Our target was S-adenosylmethionine decarboxylase proenzyme 2, the precursor of an enzyme in polyamine synthesis. The sequence, which may cover just one domain, was: MEYSTFGKHIIVDLWGVDFSLLDDMYFLEHHLIHAADLSGAHVLNVSTKEFDPHGVTVLVLLSESHLSIHTYPEQNFAAIDCYTCGTTVEPQIAIDYIVSILKPNEMHIRRLIRGIGEIVNTD

The starting binder was a 67-residue miniprotein: GMSPEERRANAEGLYQFLKSYMETGDAEAAMEEVRGYMKSEEPSEEAKEDAQPVLRILEELRRRAQQ

Predicted structure:
């Protein structure tokens, strides 16, 4: 039995990312849109905020849910999550692309299935 | 290592390999472009290392297109 509420959710912490990339609003927005496109998702809207003195948040609204990043350039850290419903979008492709662009020293990842009566870690 | 400007240009170049596949549907051609780039003398060794994950992404995109 398939659930209409079925979704894949990938949560990622990136450490050791270059300060200058994490504080670059246009770079992050540009490449998150690319990541979403590569995953097969359809981008509906993008909301981006640059913080004082440093830090960027990009929220990409998808037909299939969302892709987001929150950066902490002073700590060389970024928090990313991608939540997609259905089976045609592959959030791992978006994550793999972003990792290839940001080149972190260390990555922590959780892959979750949700909307089936419980949240299941599939790592 | 790369300067910030070089990293941004490199990132855009890596995307262009993937975009070429998305526009043409020809994963083998895109992968050959990446391999040619990695064998050329112009890119730094760091830039070539950055291109390796692009091959893996192209392989996955090809696999999904044939599902």
């Amino acid at each position: 039995m398939e659930y209409s509420t079925f979704g894949k959710h990938i949560i990622v912490d990136l450490w050791g990312v270059d300060f200058s990339l994490l504080d670059d609003m246009y770079f992050l927005e540009h490449h998150l849109i690319h990541a979403a496109d590569l995953s097969g998702a359809h981008v509906l809207n993008v909301s981006t905020k640059e913080f004082d003195p440093h830090g960027v948040t990009v929220l990409v609204l998808l037909s299939e849910s969302h892709l987001s990043i929150h950066t902490y350039p002073e700590q060389n850290f970024a928090a990313i999550d991608c939540y997609t419903c259905g089976t045609t979008v592959e959030p791992q492709i978006a994550i793999d692309y972003i990792v290839s662009i940001l080149k972190p020293n260390e990555m922590h990842i959780r892959r979750l299935i949700r909307g089936i009566g419980e949240i299941v870690n599939t790592d | 290592g790369m300067s910030p400007e070089e990293r941004r240009a490199n990132a855009e170049g890596l995307y262009q390999f993937l975009k070429s596949y998305m526009e043409t549907g020809d994963a083998e051609a895109a992968m050959e472009e990446v391999r040619g780039y990695m064998k050329s003398e112009e890119p730094s060794e760091e830039a070539k290392e950055d291109a390796q994950p692009v091959l893996r992404i192209l392989e996955e995109l090809r696999r999904r297109a044939q599902q």

The site lay mainly on helical stretches of the target, from Ser20 to Ser39 and from Gln92 to Leu102, bordered by loop residues such as Thr88 and Lys103. Every structure and outcome here was a model prediction, and experiments might tell a different story. A script chose the swaps, making each variant from the best binder so far, which I'll call the working design. At the outset, the model could not place the binder with confidence.

We began with Arg7 to Gln in the binder's first helix and Leu61 to Arg in its third, and predicted affinity improved. The binder now had a credible position, with Gln7 grazing the target's Asp18, Leu21 and Lys103, and Arg61 resting against its Ile93. I couldn't credit either swap alone, and both were carried forward.

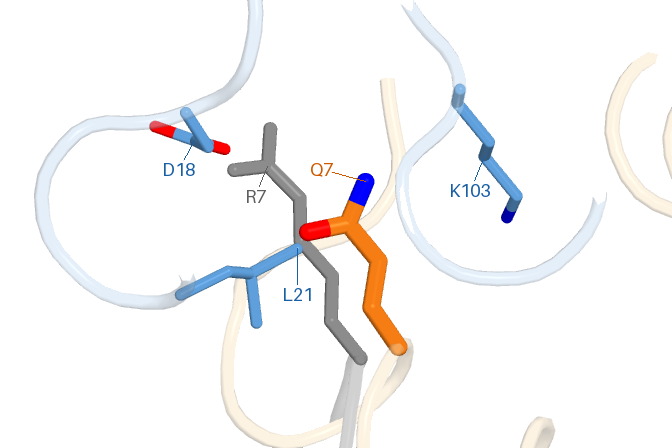
The binder's Arg7 to Gln swap near the target's Asp18, Leu21 and Lys103, with the old side chain gray, the new one orange and target residues blue. In every panel, a dashed line is a polar contact in that particular model; the text goes by what most predictions agree on, which may be fewer bonds.

The Met38 to Phe variant was predicted to bind far better, and became the working design. Neither side chain at this loop position kept up contact with the target, but the binder's third helix shifted. Pro53 gained the target's Asp96, Val54 gained Tyr97, and Ile57 moved from Asp96 to Ile93. Perhaps the ring acted through the binder's own fold.

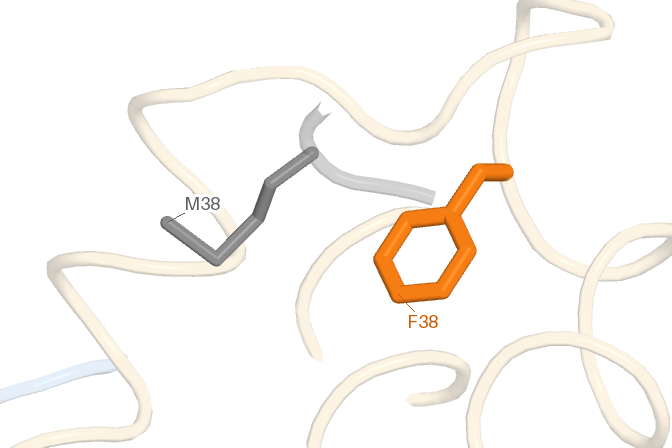
Met38 to Phe, with the old binder laid onto the new pose and no target residue close enough to draw.

Following Met2 to Gln and Leu14 to Ile, predicted affinity stayed about level with the working design. Loop position 2 still only brushed the target's Lys103, and position 14, in the first helix, still leaned on its Tyr97. A hydrogen bond from the backbone of the binder's Asp50 to the target's Ser100 disappeared. Neither swap was kept.

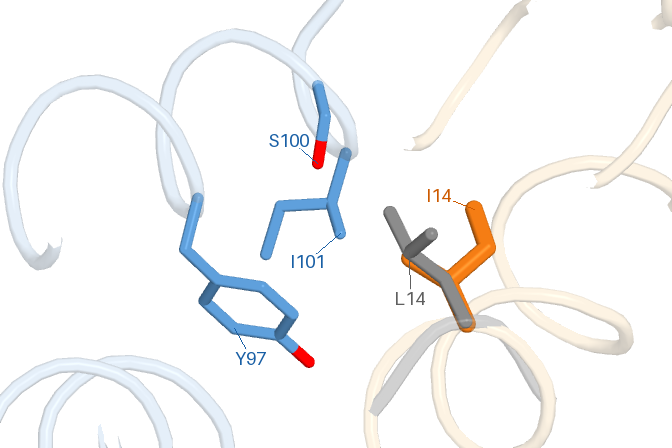
Leu14 to Ile beside the target's Tyr97, Ser100 and Ile101.

For Tyr15 to Asn with Arg61 to Asn, the computed outcome was strongly negative for binding. In the first helix, Tyr15 had lain against the target's His34, Leu38 and Tyr97 and hydrogen-bonded to Asp37, while Arg61 had bonded to the backbone of its Thr88. The variant had no reliable placement. Asparagine probably lacked the reach for either job, though I couldn't divide the blame.

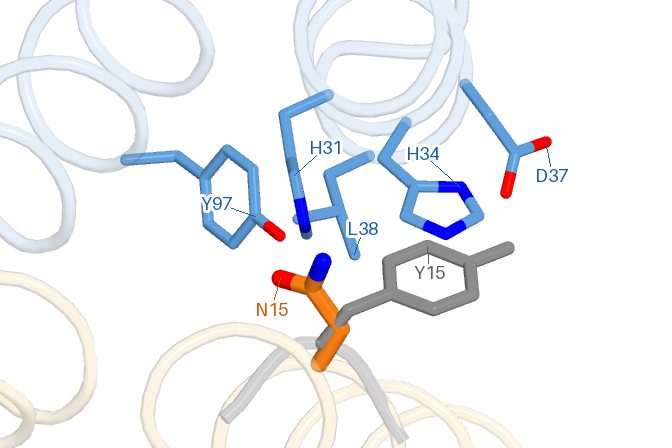
Tyr15 to Asn laid onto the earlier pose, near the target's His31, His34, Asp37, Leu38 and Tyr97.

With Leu18 to Val, the modelled interaction was badly undermined. From the first helix, leucine had spanned the target's Leu38 and Tyr97, whereas the shorter valine reached only Leu38. The binder's Leu58 picked up the target's Ile93, but that apparently did not make up for losing the aromatic ring.

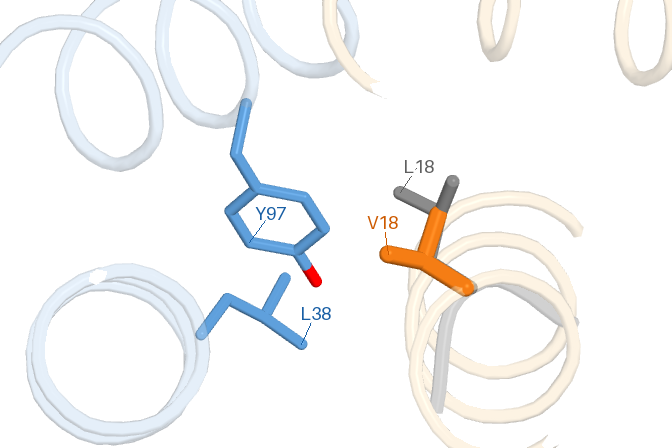
Leu18 to Val beside the target's Leu38 and Tyr97.

With Gln7 to Asn and Pro53 to Val, the binder was expected to grip far worse. Gln7 had sat against the target's Leu21 and Pro53 against its Asp96, and now the model could not settle on an arrangement. Either the shorter amide or the loss of proline's backbone constraint might have been responsible.

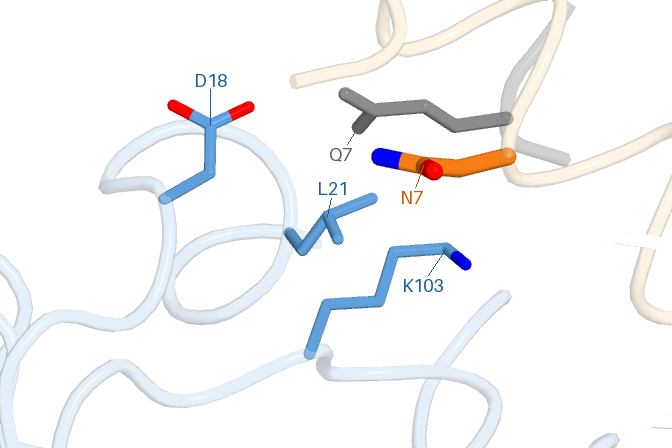
Gln7 to Asn laid onto the earlier pose, near the target's Asp18, Leu21 and Lys103.

After Ala11 to Met and Leu14 to Phe, predicted affinity was severely compromised. Ala11, in the first helix, had nestled among the target's Phe27, His31 and Ile101, its backbone hydrogen-bonded to Tyr97, the ring that Leu14 also touched. With both enlarged, the placement became uncertain, which suggested crowding at one or both.

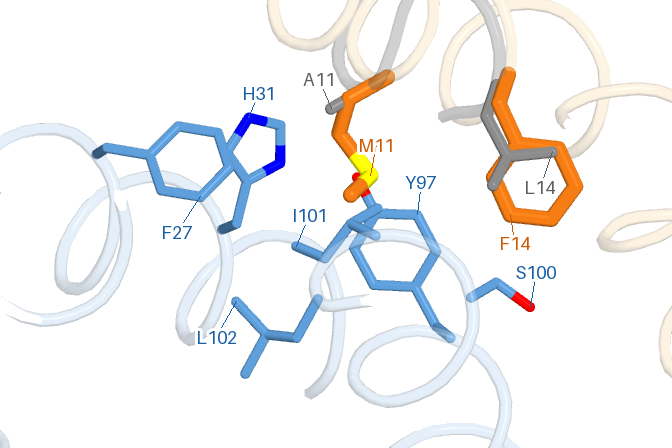
Ala11 to Met and Leu14 to Phe laid onto the earlier pose, among the target's Phe27, His31, Tyr97, Ser100, Ile101 and Leu102.

The Ala11 to Leu variant was predicted to bind far worse. This swap alone left the model unsure where the binder belonged. Leucine would ordinarily suit such hydrophobic neighbors, so I took the problem to be size: alanine's methyl group probably let the helix come close enough for its backbone to reach the target's Tyr97.

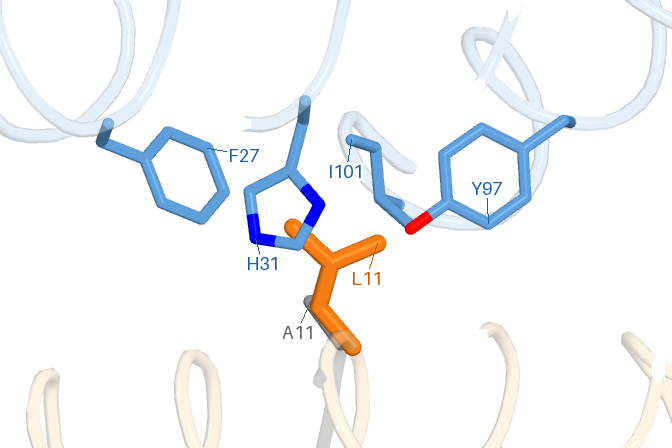
Ala11 to Leu laid onto the earlier pose, among the target's Phe27, His31, Tyr97 and Ile101.

Following Leu14 to Phe on its own, predicted affinity fell sharply. The ring actually touched more of the target, adding Ser100 and Ile101 to Tyr97. But the binder's Ala11 and Val54 both lost Tyr97, and its Pro53 lost Asp96. The extra bulk seemed to buy local contact by disturbing the fit of both helices.

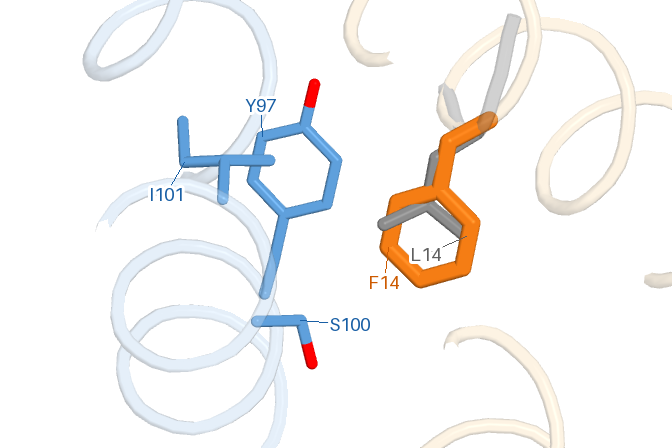
Leu14 to Phe beside the target's Tyr97, Ser100 and Ile101.

Computed against the working design, Leu18 to Asn was heavily negative for binding. Where leucine had covered the target's Leu38 and Tyr97, the variant found no dependable position. Taken with valine, this suggested that the spot needed both leucine's length and its nonpolar surface.

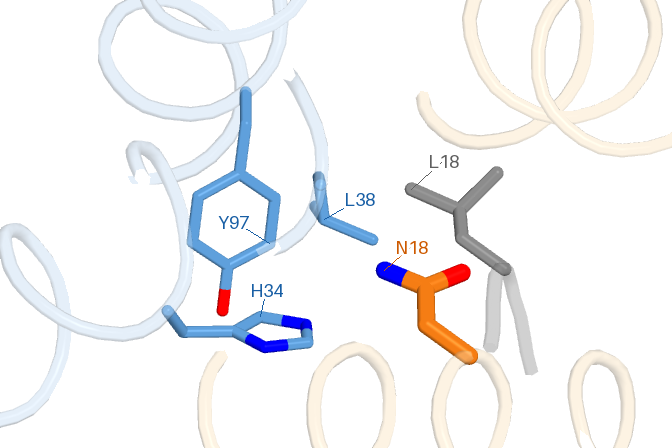
Leu18 to Asn near the target's His34, Leu38 and Tyr97.

With Ala9 to Asn in the first helix and Ser44 to Met in the third, the modelled interaction was reinforced. Neither position made lasting contact with the target before or after, so the interface offered no explanation. Both swaps joined the working design.

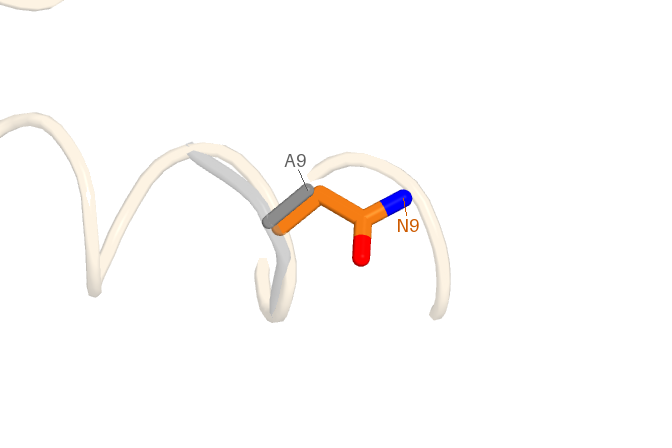
Ala9 to Asn, with no target residue close enough to draw.

With Glu12 to Met, the binder was expected to grip much less well. This first-helix glutamate had hydrogen-bonded to the target's His30 and His34, and without it the placement was doubtful. Methionine had comparable length, so the likely loss was the carboxylate, a natural partner for histidine.

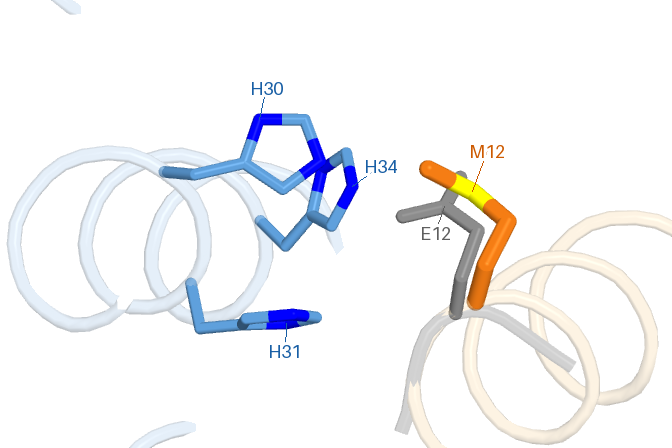
Glu12 to Met laid onto the earlier pose, near the target's His30, His31 and His34.

For Glu12 to Tyr with Asp50 to Glu, predicted affinity was deeply compromised. Asp50, in the third helix, had formed a salt bridge with the target's Lys103 and a backbone hydrogen bond to Ser100. No trustworthy arrangement emerged. Removing the histidines' carboxylate partner could have sufficed, although the second swap may have contributed.

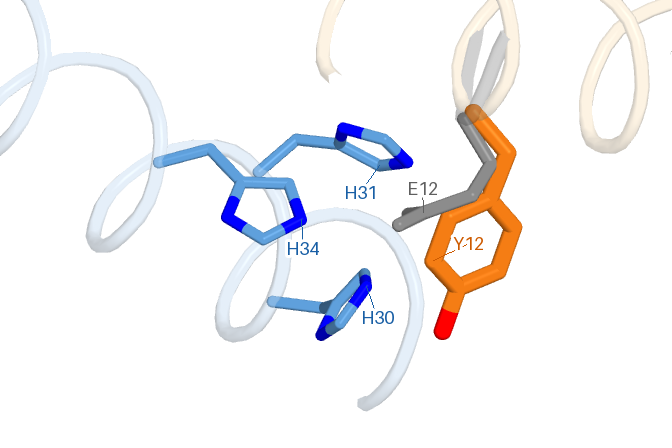
Glu12 to Tyr laid onto the earlier pose, near the target's His30, His31 and His34.

The Ile57 to Pro variant was predicted to bind far worse. Isoleucine had rested on the target's Gln92 and Ile93, and with proline the model could no longer seat the binder. Lacking a backbone amide hydrogen, proline probably distorted the third helix as well as shrinking a hydrophobic contact.

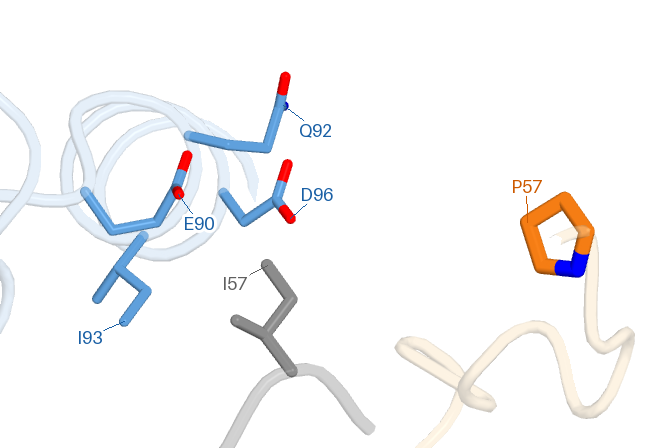
Ile57 to Pro laid onto the earlier pose, near the target's Glu90, Gln92, Ile93 and Asp96.

Following Asp50 to Glu and Val54 to Tyr, predicted affinity dropped steeply. Glu50 kept the salt bridge to the target's Lys103 but not the bond to Ser100. Valine had touched the target's Asp96, whereas tyrosine reached Leu38, Ile93 and the backbone of Tyr97. Meanwhile the binder's Lys19 lost Leu38, Pro53 lost Asp96 and Ile57 lost Gln92. I suspected the large ring of displacing its neighbors, but neither swap was tested alone.

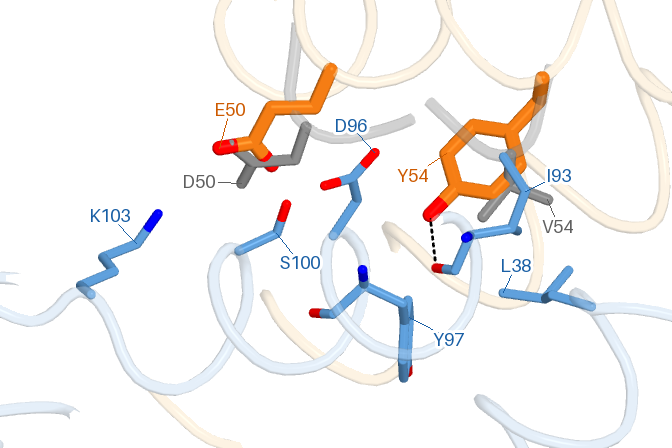
Val54 to Tyr and Asp50 to Glu, with the old binder laid onto the new pose, near the target's Leu38, Ile93, Asp96, Tyr97, Ser100 and Lys103.

For Leu14 to Ile by itself, the computed outcome was positive for binding, and the swap was kept. Isoleucine held the contact with the target's Tyr97, and the binder's Asp50 again lost its bond to Ser100, so the contacts didn't explain the gain. The earlier, neutral result had included Gln2 and lacked Asn9 and Met44, so context may have mattered.

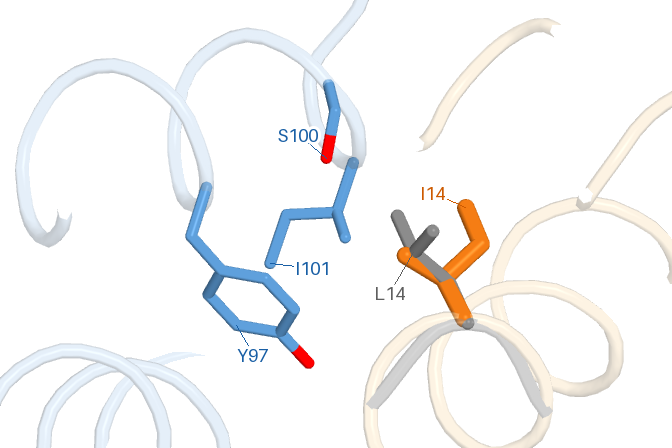
Leu14 to Ile next to the target's Tyr97, Ser100 and Ile101.

With Ala11 to Arg and Lys19 to Arg, the modelled interaction was greatly undermined. Lys19, in the first helix, had made a salt bridge with the target's Asp37 and touched its Leu38. The variant could not be placed reliably. Since position 19 kept its charge, my main suspect was the long arginine in alanine's tight spot.

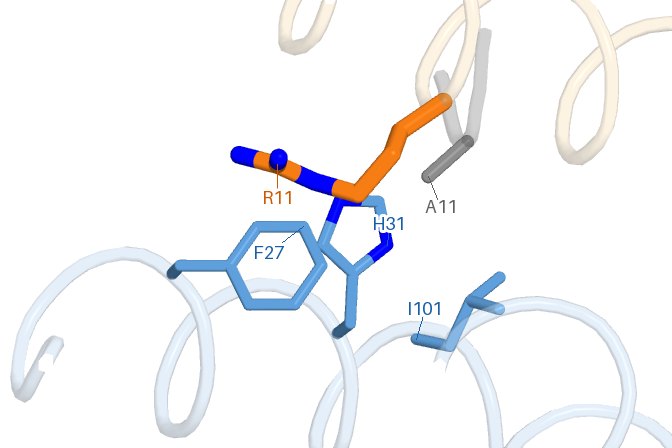
Ala11 to Arg laid onto the earlier pose, among the target's Phe27, His31 and Ile101.

With Glu12 to Leu and Arg61 to Gln, the predicted grip was far weaker. Those residues had bonded to the target's histidines and its Thr88 backbone, respectively, and the binder's position was now uncertain. That fitted the need for a carboxylate at 12, while leaving Arg61's own importance unresolved.

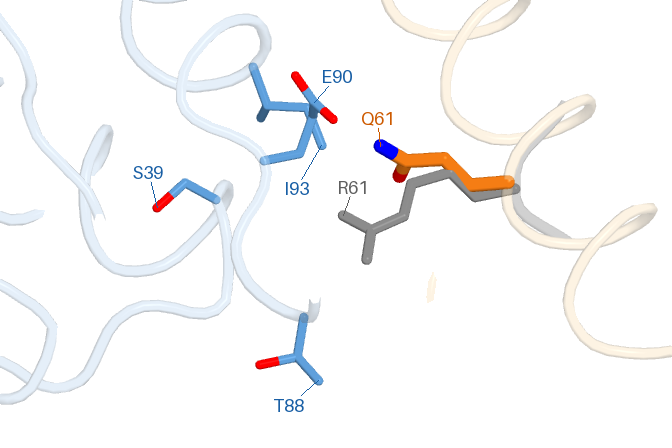
Arg61 to Gln laid onto the earlier pose, near the target's Ser39, Thr88, Glu90 and Ile93.

For Thr24 to Ser, predicted affinity was essentially unaltered. Neither residue at this first-helix position engaged the target steadily, so dropping a methyl group presumably mattered little. The working design stayed as it was.

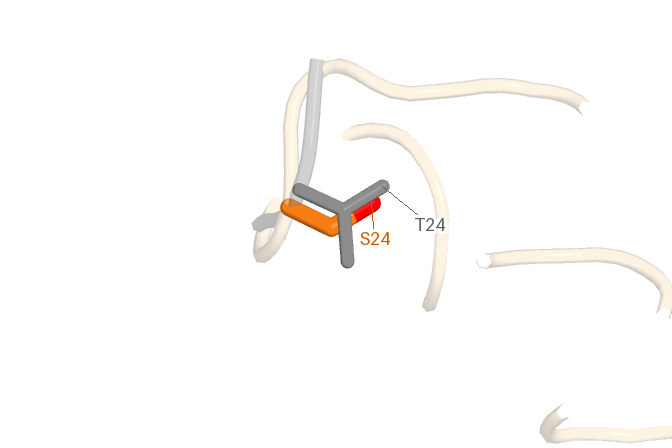
Thr24 to Ser, with no target residue close enough to draw.

The best design overall therefore carried Gln7, Asn9, Ile14, Phe38, Met44 and Arg61. It had a confidently modelled interface and was predicted to bind far better than the start. Its sequence was: GMSPEEQRNNAEGIYQFLKSYMETGDAEAAMEEVRGYFKSEEPMEEAKEDAQPVLRILEERRRRAQQ

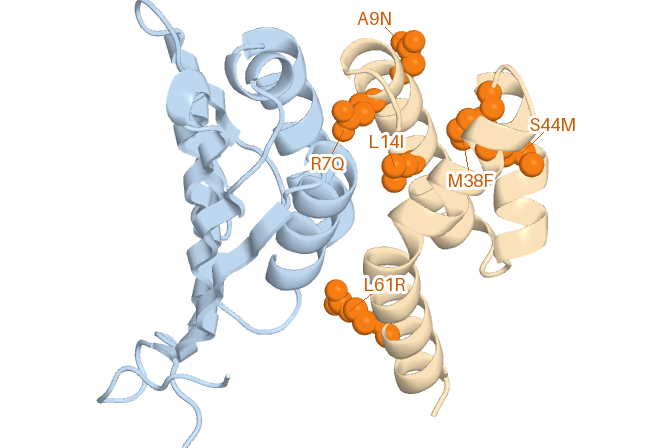
The final complex, with the target pale blue, the binder pale orange and the side chains that differ from the start as orange spheres.

So what did this target want? The predictions favored a closely fitted first helix, with tiny Ala11 against the target's Phe27, His31 and Ile101, and aliphatic Ile14 and Leu18 on its Tyr97, the leucine also reaching Leu38. They favored a carboxylate at binder position 12 for the target's His30 and His34. The binder's aromatic Tyr15 and basic Lys19 engaged the target's Asp37 and Leu38, though neither was changed alone. Near the helix's start, Pro4, Gln7 and Arg8 covered the target's Ser20, Leu21 and Phe27, with Arg8 forming a salt bridge to its Asp24.

Along the third helix, the favored design set compact, nonpolar Pro53, Val54 and Ile57 against the target's Gln92, Ile93, Asp96 and Tyr97. Acidic Asp50 met the target's Lys103, and long Arg61 reached its Thr88 backbone. Away from the interface, phenylalanine at binder position 38 brought a large predicted gain.

The predictions argued against bulk at binder positions 11 and 14, and probably 54, against a shorter or polar residue at 18, against losing the acid at 12, and against proline at 57. A bigger side chain that touched more of the target could still lower predicted binding when its neighbors lost their hold.